# Antibody Fv variants against a Geodermatophilaceae monooxygenase

The target is antibiotic biosynthesis monooxygenase from Geodermatophilaceae.

Target sequence: MFVVTRFRPPDRAALLADGAVLLDALRARPGFLGGEFGTAADDDGLCALLTTWEGVGAYRRALSAAEVKIAGAPVWVHAVDEPGVYLDS

Starting Fv, numbered sequentially along each chain: VH: QVELVQSGAEVKKPGESLKISCKGSGYNSSIYFLGWVRQAPGKGLEWMGEIVQLTRLTEYSPSFQGQVTISADKSISTAYLQWSSLKASDTAMYYCARDRISGEPLEYWGQGTLVTVSS VL: DIALTQPASVSGSPGQSITISCTGTSSDVEDYESVSWYQQHPGKAPKLMIYEVSKRASGVSNRFSGSKSGNTASLTISGLQAEDEADYYCSSQPYSTNLLVFGGGTKLTVL

The two are predicted to dock like this:
Amino acid sequence: MFVVTRFRPPDRAALLADGAVLLDALRARPGFLGGEFGTAADDDGLCALLTTWEGVGAYRRALSAAEVKIAGAPVWVHAVDEPGVYLDS
Amino acid sequence: QVELVQSGAEVKKPGESLKISCKGSGYNSSIYFLGWVRQAPGKGLEWMGEIVQLTRLTEYSPSFQGQVTISADKSISTAYLQWSSLKASDTAMYYCARDRISGEPLEYWGQGTLVTVSS
Amino acid sequence: DIALTQPASVSGSPGQSITISCTGTSSDVEDYESVSWYQQHPGKAPKLMIYEVSKRASGVSNRFSGSKSGNTASLTISGLQAEDEADYYCSSQPYSTNLLVFGGGTKLTVL
Repeated sequence: MFVVTRFRPPDRAALLADGAVLLDALRARPGFLGGEFGTAADDDGLCALLTTWEGVGAYRRALSAAEVKIAGAPVWVHAVDEPGVYLDS
Repeated sequence: QVELVQSGAEVKKPGESLKISCKGSGYNSSIYFLGWVRQAPGKGLEWMGEIVQLTRLTEYSPSFQGQVTISADKSISTAYLQWSSLKASDTAMYYCARDRISGEPLEYWGQGTLVTVSS
Repeated sequence: DIALTQPASVSGSPGQSITISCTGTSSDVEDYESVSWYQQHPGKAPKLMIYEVSKRASGVSNRFSGSKSGNTASLTISGLQAEDEADYYCSSQPYSTNLLVFGGGTKLTVL
């Protein structure tokens, strides 16, 4: 399964820096399979975080970790309000 | 200072629909889990499930899967618990609760919504 | 799913120490690292007392302490007071299922 979160930050450079810290915290979580943080090719105001997990449980547990909550606070506040979890078909 | 304010008590008949609410204030809730807890009269606490407002991910306890719908509207910091067809056995107190960002589980609780379902 | 078993009732006299047990059905000791304890007075919402086995929630008296051994967690209340009379619930969010579960609750009576 994978998770996509898109962001429209007021300060892209700050988001990318905070996003790198968040991605490092997520990498340390059990069941993390991979992830990337990027900027849209045609929209300088749009960023995305893609993460891949062994399952929904691994993702849910990662979000509960204090390190992820702390690193995520300045990032998630800029998230677009949309479904982000994608299950295997 | 986080507060959770629930909608008022409900008196319903079997077969009717119902949607109760839990409105949060005090923080941006984009990363918080919000859960629902049932307590039947004179009985213990039962975890029903939760929603992650960030991704709209919901998880239900097996006893409640398919029995209720948990949803949220992030724009007004409100979570919902919904039944399509109430049963007399749904008579209970319903609490919403959520974690503190520093990790304390279920630090914040709503005041409860009493739902009475009788013919 | 994990089940958490508590005694139905416990009693003690003012000034005594009492212990409430919470025993889980899982043999995986990691499933008990998230054990929490909630106090509920009649007509009130539950209040978080202890989390992560032994950490006190903000504003909770040091008379309340938590521990675990194997698949059993314990809440100990020292210097028992009348206001401690309430229902007490343990909970866990097991690593294997990631679904929160409550114990059946324990009524504490102060005699």

All structures are computed, and every outcome comes from comparing predicted interfaces rather than from measurement.

## Design 1: heavy-chain D99Y

Heavy-chain D99Y is predicted to be damaging. In the starting design, this CDR-H3 aspartate forms a salt bridge with target K69, which neutral tyrosine cannot replace. That loss may be the cause, but the variant's placement is too uncertain to tell.

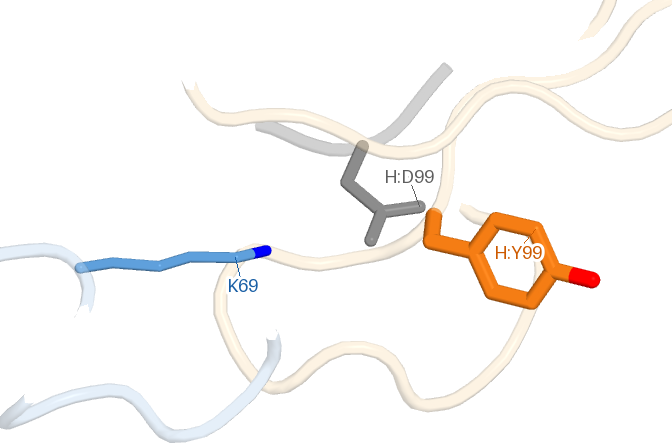
Heavy-chain D99Y beside target K69, with the old side chain gray, the new one orange and target residues blue. Each close-up shows one of several predicted models, with close polar atoms joined by dashes; the discussion ignores those that don't recur across predictions.

## Design 2: heavy-chain E50R+S102R

Heavy-chain E50R+S102R comes out behind in the prediction. In the incumbent, E50 of CDR-H2 pairs with target R60, and S102 of CDR-H3 grazes target A66. The variant cannot be placed reliably. Repulsion from the target's basic residues is plausible, although neither arginine is tested alone.

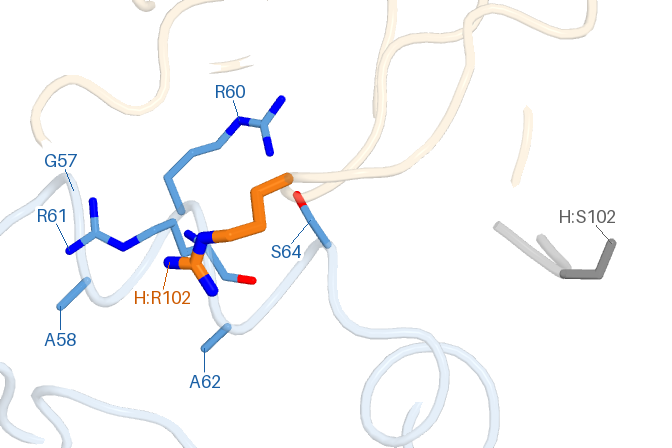
Heavy-chain S102R, overlaid on the incumbent's pose, near target R60, R61 and S64.

## Design 3: heavy-chain D99E

Heavy-chain D99E is predicted to be advantageous and becomes the incumbent. Glutamate keeps the salt bridge to target K69, adds another to R60 and hydrogen-bonds to S64. Its extra methylene probably provides the reach to serve both charges. Heavy-chain framework residue K74 loses contact with target D81.

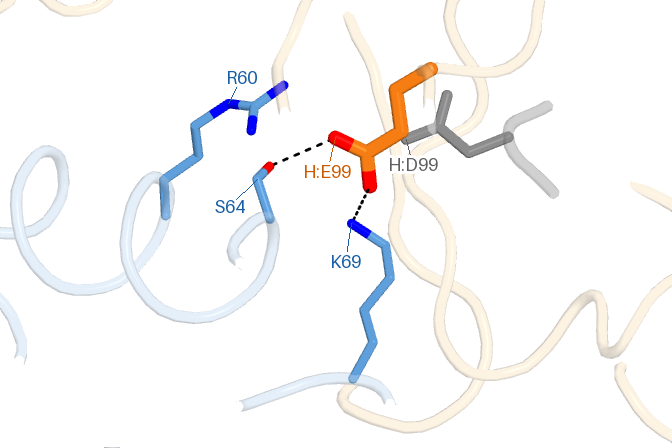
Heavy-chain D99E with target R60, S64 and K69.

## Design 4: heavy-chain I101D

Heavy-chain I101D is predicted to be tolerated, with no clear change, and the incumbent stays. This CDR-H3 position trades a backbone hydrogen bond to target K69 for a marginal contact, and the new carboxylate forms no salt bridge.

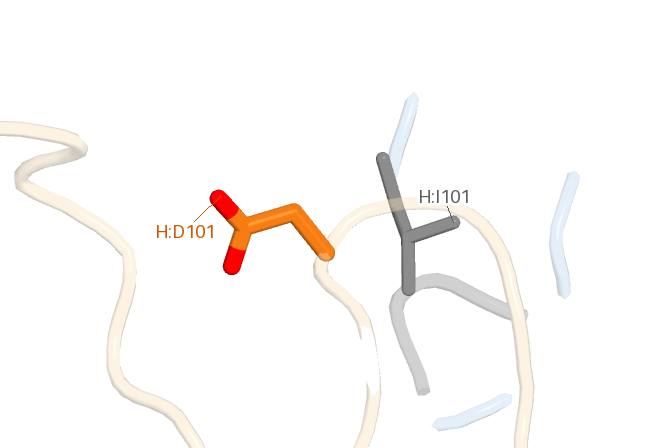
Heavy-chain I101D, with the incumbent overlaid on the new pose.

## Design 5: heavy-chain Y32I

The prediction puts heavy-chain Y32I behind the incumbent. The CDR-H1 tyrosine rests against target K69, whereas isoleucine only brushes target L63 and W76. A flat ring may support the long lysine side chain better.

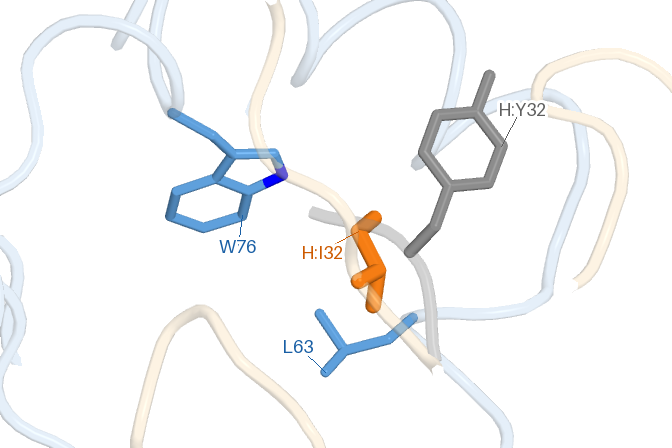
Heavy-chain Y32I near target L63 and W76, with the incumbent overlaid on the new pose.

## Design 6: heavy-chain F33A

Heavy-chain F33A is predicted to be damaging. The CDR-H1 phenylalanine covers target R60 and L63, while alanine scarcely reaches R60. The salt bridge from heavy-chain E99 to target R60 also disappears, as does the backbone hydrogen bond from light-chain Y95 to target R61. The ring may therefore help organize its surroundings.

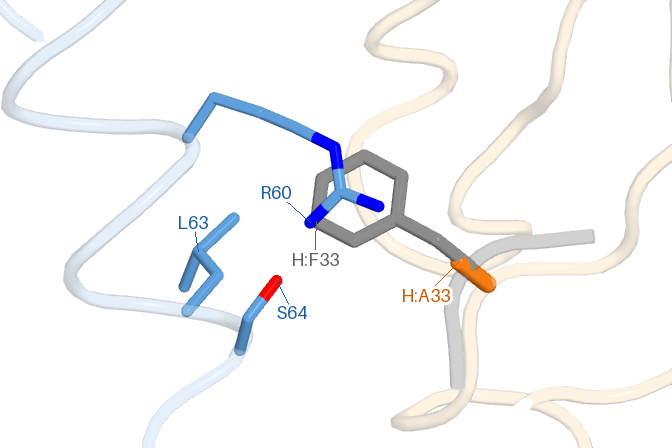
Heavy-chain F33A with target R60, L63 and S64.

## Design 7: heavy-chain V52L

Heavy-chain V52L comes out far ahead in the prediction and is carried forward. Valine in CDR-H2 hardly reaches target L63, but the longer leucine settles against it, probably closing a hydrophobic gap. Heavy-chain K74 also regains contact with target D81 and hydrogen-bonds to the backbone of target A79.

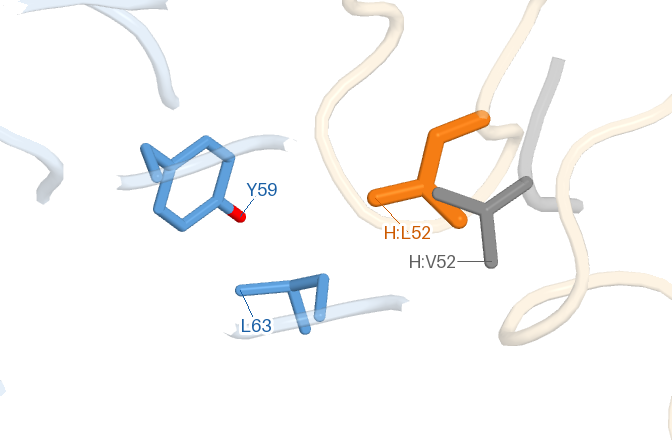
Heavy-chain V52L with target Y59 and L63.

## Design 8: heavy-chain F33N + light-chain Q93F

Together, heavy-chain F33N + light-chain Q93F are predicted to be severely damaging. Asparagine replaces ring packing against target R60 and L63 with hydrogen bonds to R60 and S64. The CDR-L3 position moves from grazing target R60 to lying against R61. Elsewhere, heavy-chain I31 leaves target W76, and heavy-chain T55 loses its hydrogen bonds to target Y59 and G84. The new contacts apparently fail to compensate, though neither substitution can be singled out.

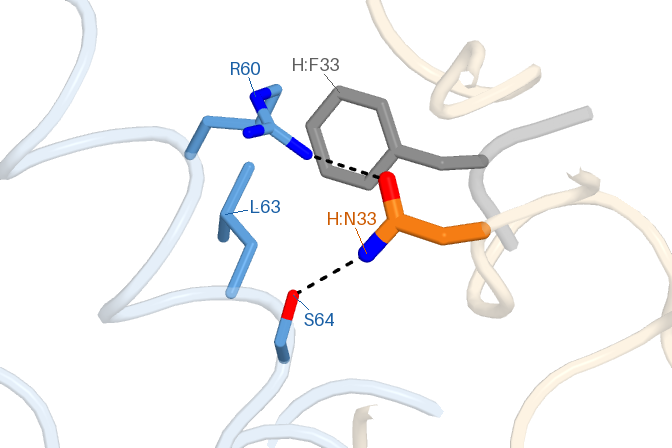
Heavy-chain F33N with target R60, L63 and S64.

## Design 9: heavy-chain R56I+L57F

Heavy-chain R56I+L57F falls behind in the prediction. In CDR-H2, R56 holds target D81 through a salt bridge and a hydrogen bond to its backbone; isoleucine stays in contact but makes neither bond. Phenylalanine keeps the leucine's contacts with target V56 and V85, exchanging Y59 for R60. The lost polar bonds are a likely cost, but the two effects are not separated.

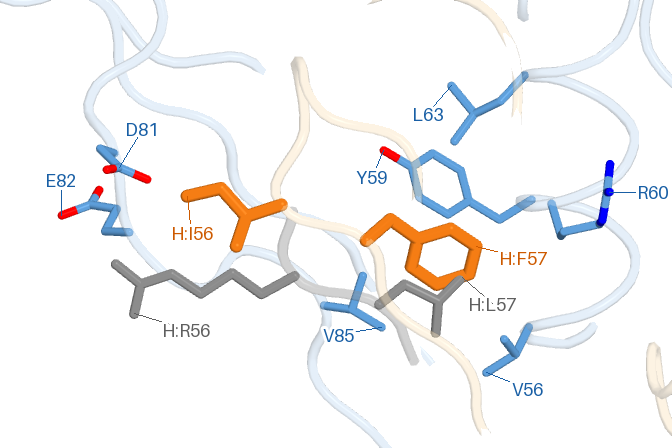
Heavy-chain R56I+L57F with target V56, Y59, R60, D81 and V85.

## Design 10: heavy-chain T55D

Heavy-chain T55D is predicted to be highly damaging. Aspartate preserves this CDR-H2 threonine's hydrogen bond to target Y59 but loses its packing and backbone pairing with G84. Neighboring heavy-chain R56 also loosens its hold on target D81 through P83. An added negative charge probably sits poorly beside this acidic loop.

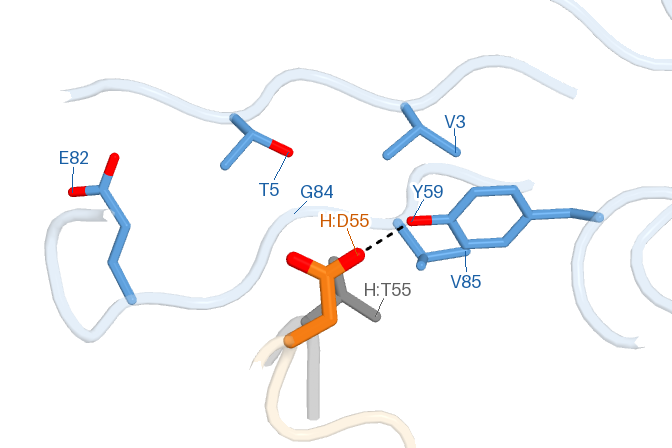
Heavy-chain T55D with target Y59, E82, G84 and V85.

## Design 11: heavy-chain R56I+L57V

With heavy-chain R56I+L57V, the design comes out far behind in the prediction. It removes the arginine paired with target D81 and shortens the leucine lying against target V56, Y59 and V85. No dependable pose emerges. Comparison with design 9 suggests that, alongside R56I, valine fills this space less well than phenylalanine.

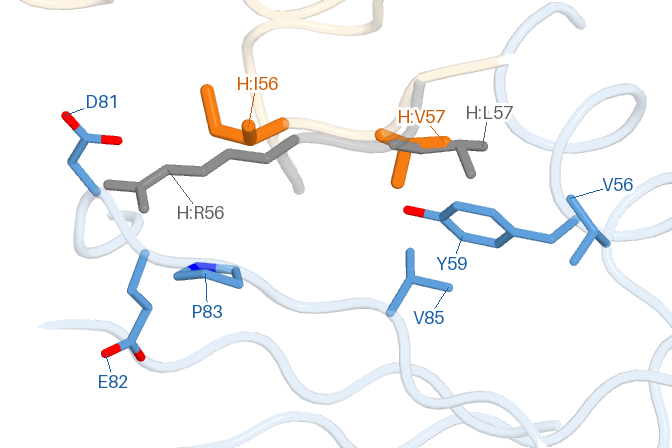
Heavy-chain R56I+L57V, overlaid on the incumbent's pose, near target V56, Y59, D81 and V85.

## Design 12: heavy-chain R100W

Heavy-chain R100W is predicted to be damaging. The CDR-H3 arginine only skims target K69, and tryptophan likewise skims S64 and K69. These contacts do not explain the result, although heavy-chain T55 also loses its hydrogen bond to target Y59.

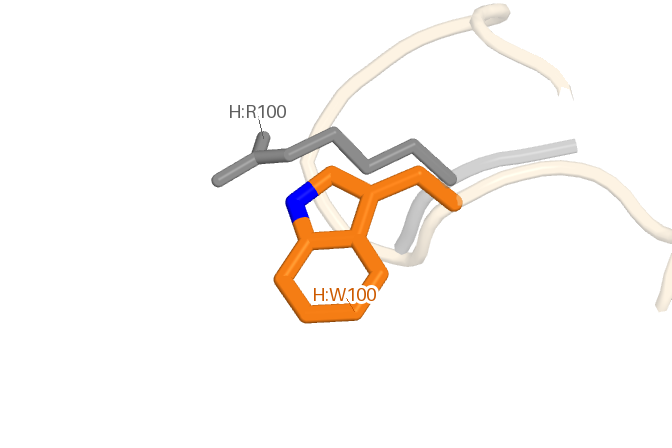
Heavy-chain R100W, with no target residue close enough to draw.

## Design 13: heavy-chain R56V

The prediction places heavy-chain R56V far behind. Valine gives up both polar bonds to target D81 and the packing against E82 and P83, leaving only a faint contact with D81. Heavy-chain T55 and I31 lose contacts too, suggesting that the arginine anchors more than its own site.

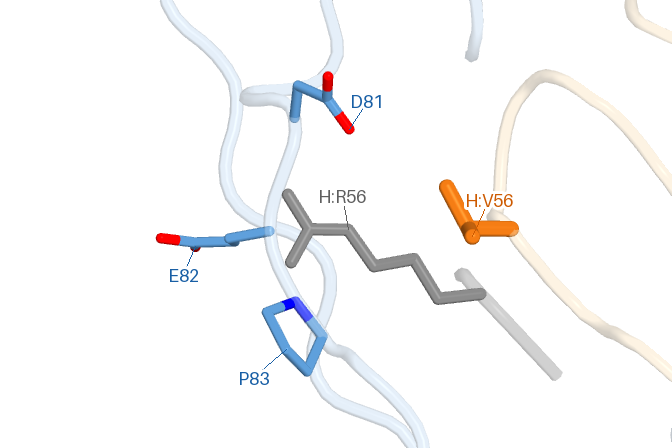
Heavy-chain R56V with target D81, E82 and P83.

## Design 14: heavy-chain I101D+P105T

Heavy-chain I101D+P105T is predicted to be advantageous, and both substitutions join the incumbent. Position 101 remains at the fringe of the target, and position 105 has no lasting contact before or after. However, heavy-chain S102 gains a hydrogen bond to the backbone of target A66, and heavy-chain G103 pairs backbones with target S64. CDR-H3 may have settled differently. I101D alone is neutral on an earlier incumbent, but P105T is never isolated, so the credit stays with the pair.

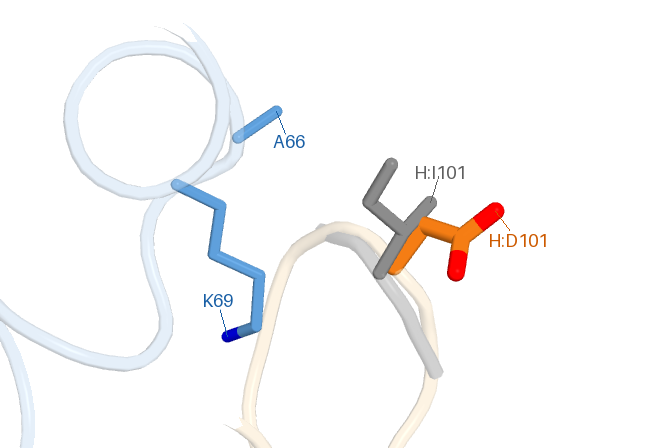
Heavy-chain I101D with target A66 and K69.

## Design 15: heavy-chain G103L

Heavy-chain G103L comes out behind in the prediction. Leucine reaches target R61 but forfeits the backbone bond to S64, while heavy-chain S102 and L52 lose their hold on target A66 and L63, respectively. Glycine's small size and flexibility probably allow the close backbone approach.

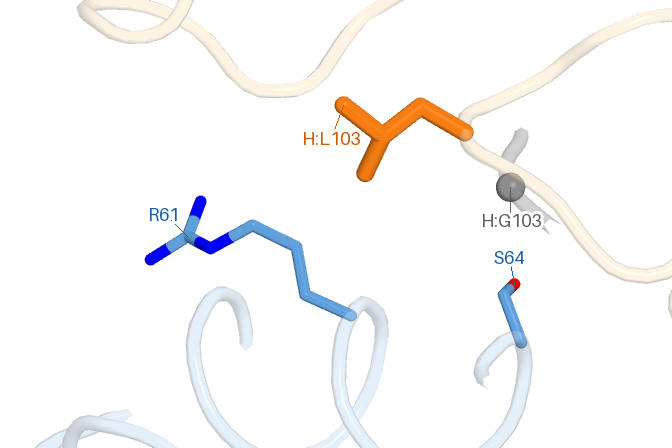
Heavy-chain G103L with target R61 and S64.

## Design 16: heavy-chain S102M

Heavy-chain S102M comes out level in the prediction and is not retained. Methionine loses serine's hydrogen bond to target A66 but lies against A66 and I70, and nearby CDR-H3 backbone groups gain hydrogen bonds to target K69. Gains and losses appear to cancel.

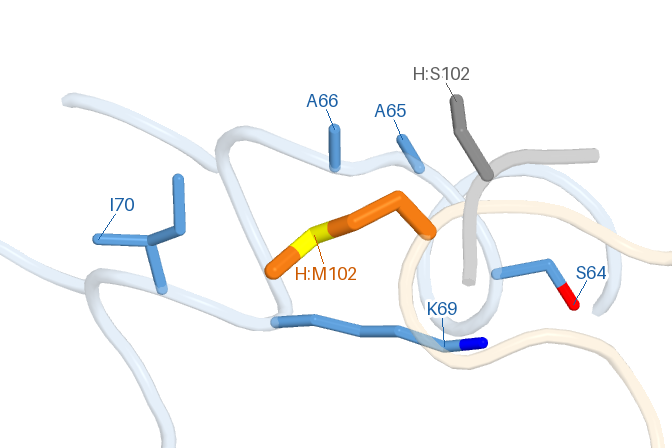
Heavy-chain S102M with target A66, K69 and I70.

## Design 17: heavy-chain I31T+T55D

Heavy-chain I31T+T55D is predicted to be damaging. In the incumbent, I31 of CDR-H1 leans on target W76, and heavy-chain T55 bonds to target Y59 and G84. Neither replacement keeps a stable contact. Since T55D alone is unfavorable in design 10, the contribution of I31T is unclear.

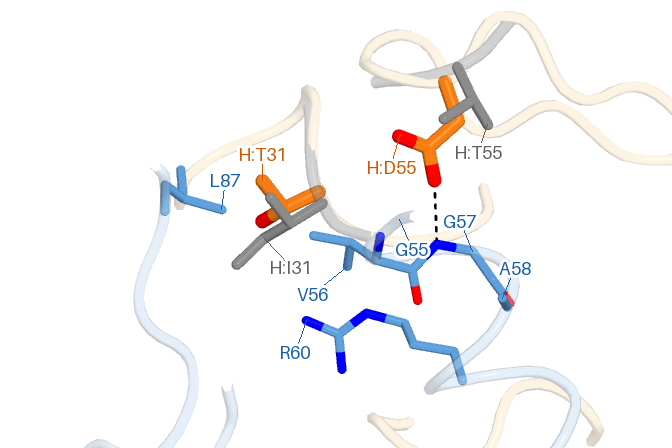
Heavy-chain I31T+T55D near target V56, G57 and R60, with the incumbent overlaid on the new pose.

## Design 18: heavy-chain T55D

On the current incumbent, heavy-chain T55D comes out behind in the prediction. The hydrogen bonds to target Y59 and G84 vanish, and the carboxylate lies near target D81. Heavy-chain R56 again loses contacts along that loop, consistent with repulsion between the acids.

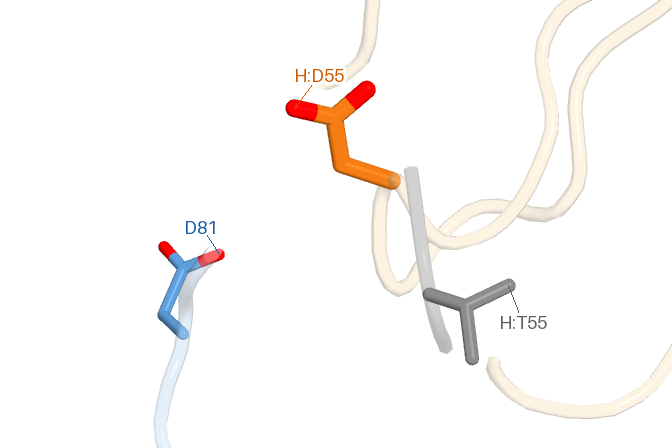
Heavy-chain T55D near target D81, with the incumbent overlaid on the new pose.

## What the predictions favor

The best design is design 14, which carries heavy-chain V52L+D99E+I101D+P105T and comes out far ahead of the start, with a confidently predicted interface.

Final Fv: VH: QVELVQSGAEVKKPGESLKISCKGSGYNSSIYFLGWVRQAPGKGLEWMGEILQLTRLTEYSPSFQGQVTISADKSISTAYLQWSSLKASDTAMYYCARERDSGETLEYWGQGTLVTVSS VL: DIALTQPASVSGSPGQSITISCTGTSSDVEDYESVSWYQQHPGKAPKLMIYEVSKRASGVSNRFSGSKSGNTASLTISGLQAEDEADYYCSSQPYSTNLLVFGGGTKLTVL

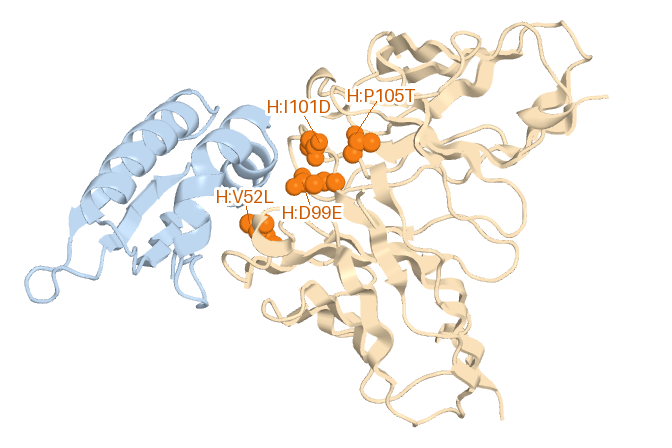
The final complex, with the target pale blue, the binder pale orange and side chains that differ from the start as orange spheres.

The predictions favor matching two oppositely charged regions of the target. Its helical R60 and K69 suit acids, particularly a glutamate at heavy-chain 99 long enough to reach both, with heavy-chain E50 also pairing with R60. Its acidic loop around D81 suits arginine at heavy-chain 56 beside a neutral, hydrogen-bonding threonine at 55.

For packing, the favored heavy-chain residues are leucine at 52, aromatic rings at 32 and 33, and a sizeable hydrophobic residue such as leucine at 57. Heavy-chain I31 and L54 cover target W76, and light-chain Y95 and N98 meet target R61 and R60, though none is tested alone. In CDR-H3, glycine is preferred at 103, D101 and T105 help as a pair, and 102 accepts serine or methionine.

On the heavy chain, the predictions argue against an acid at 55, removing the charge at 56 or 99, stripping the rings from 32 or 33, and adding bulk at 100 or 103.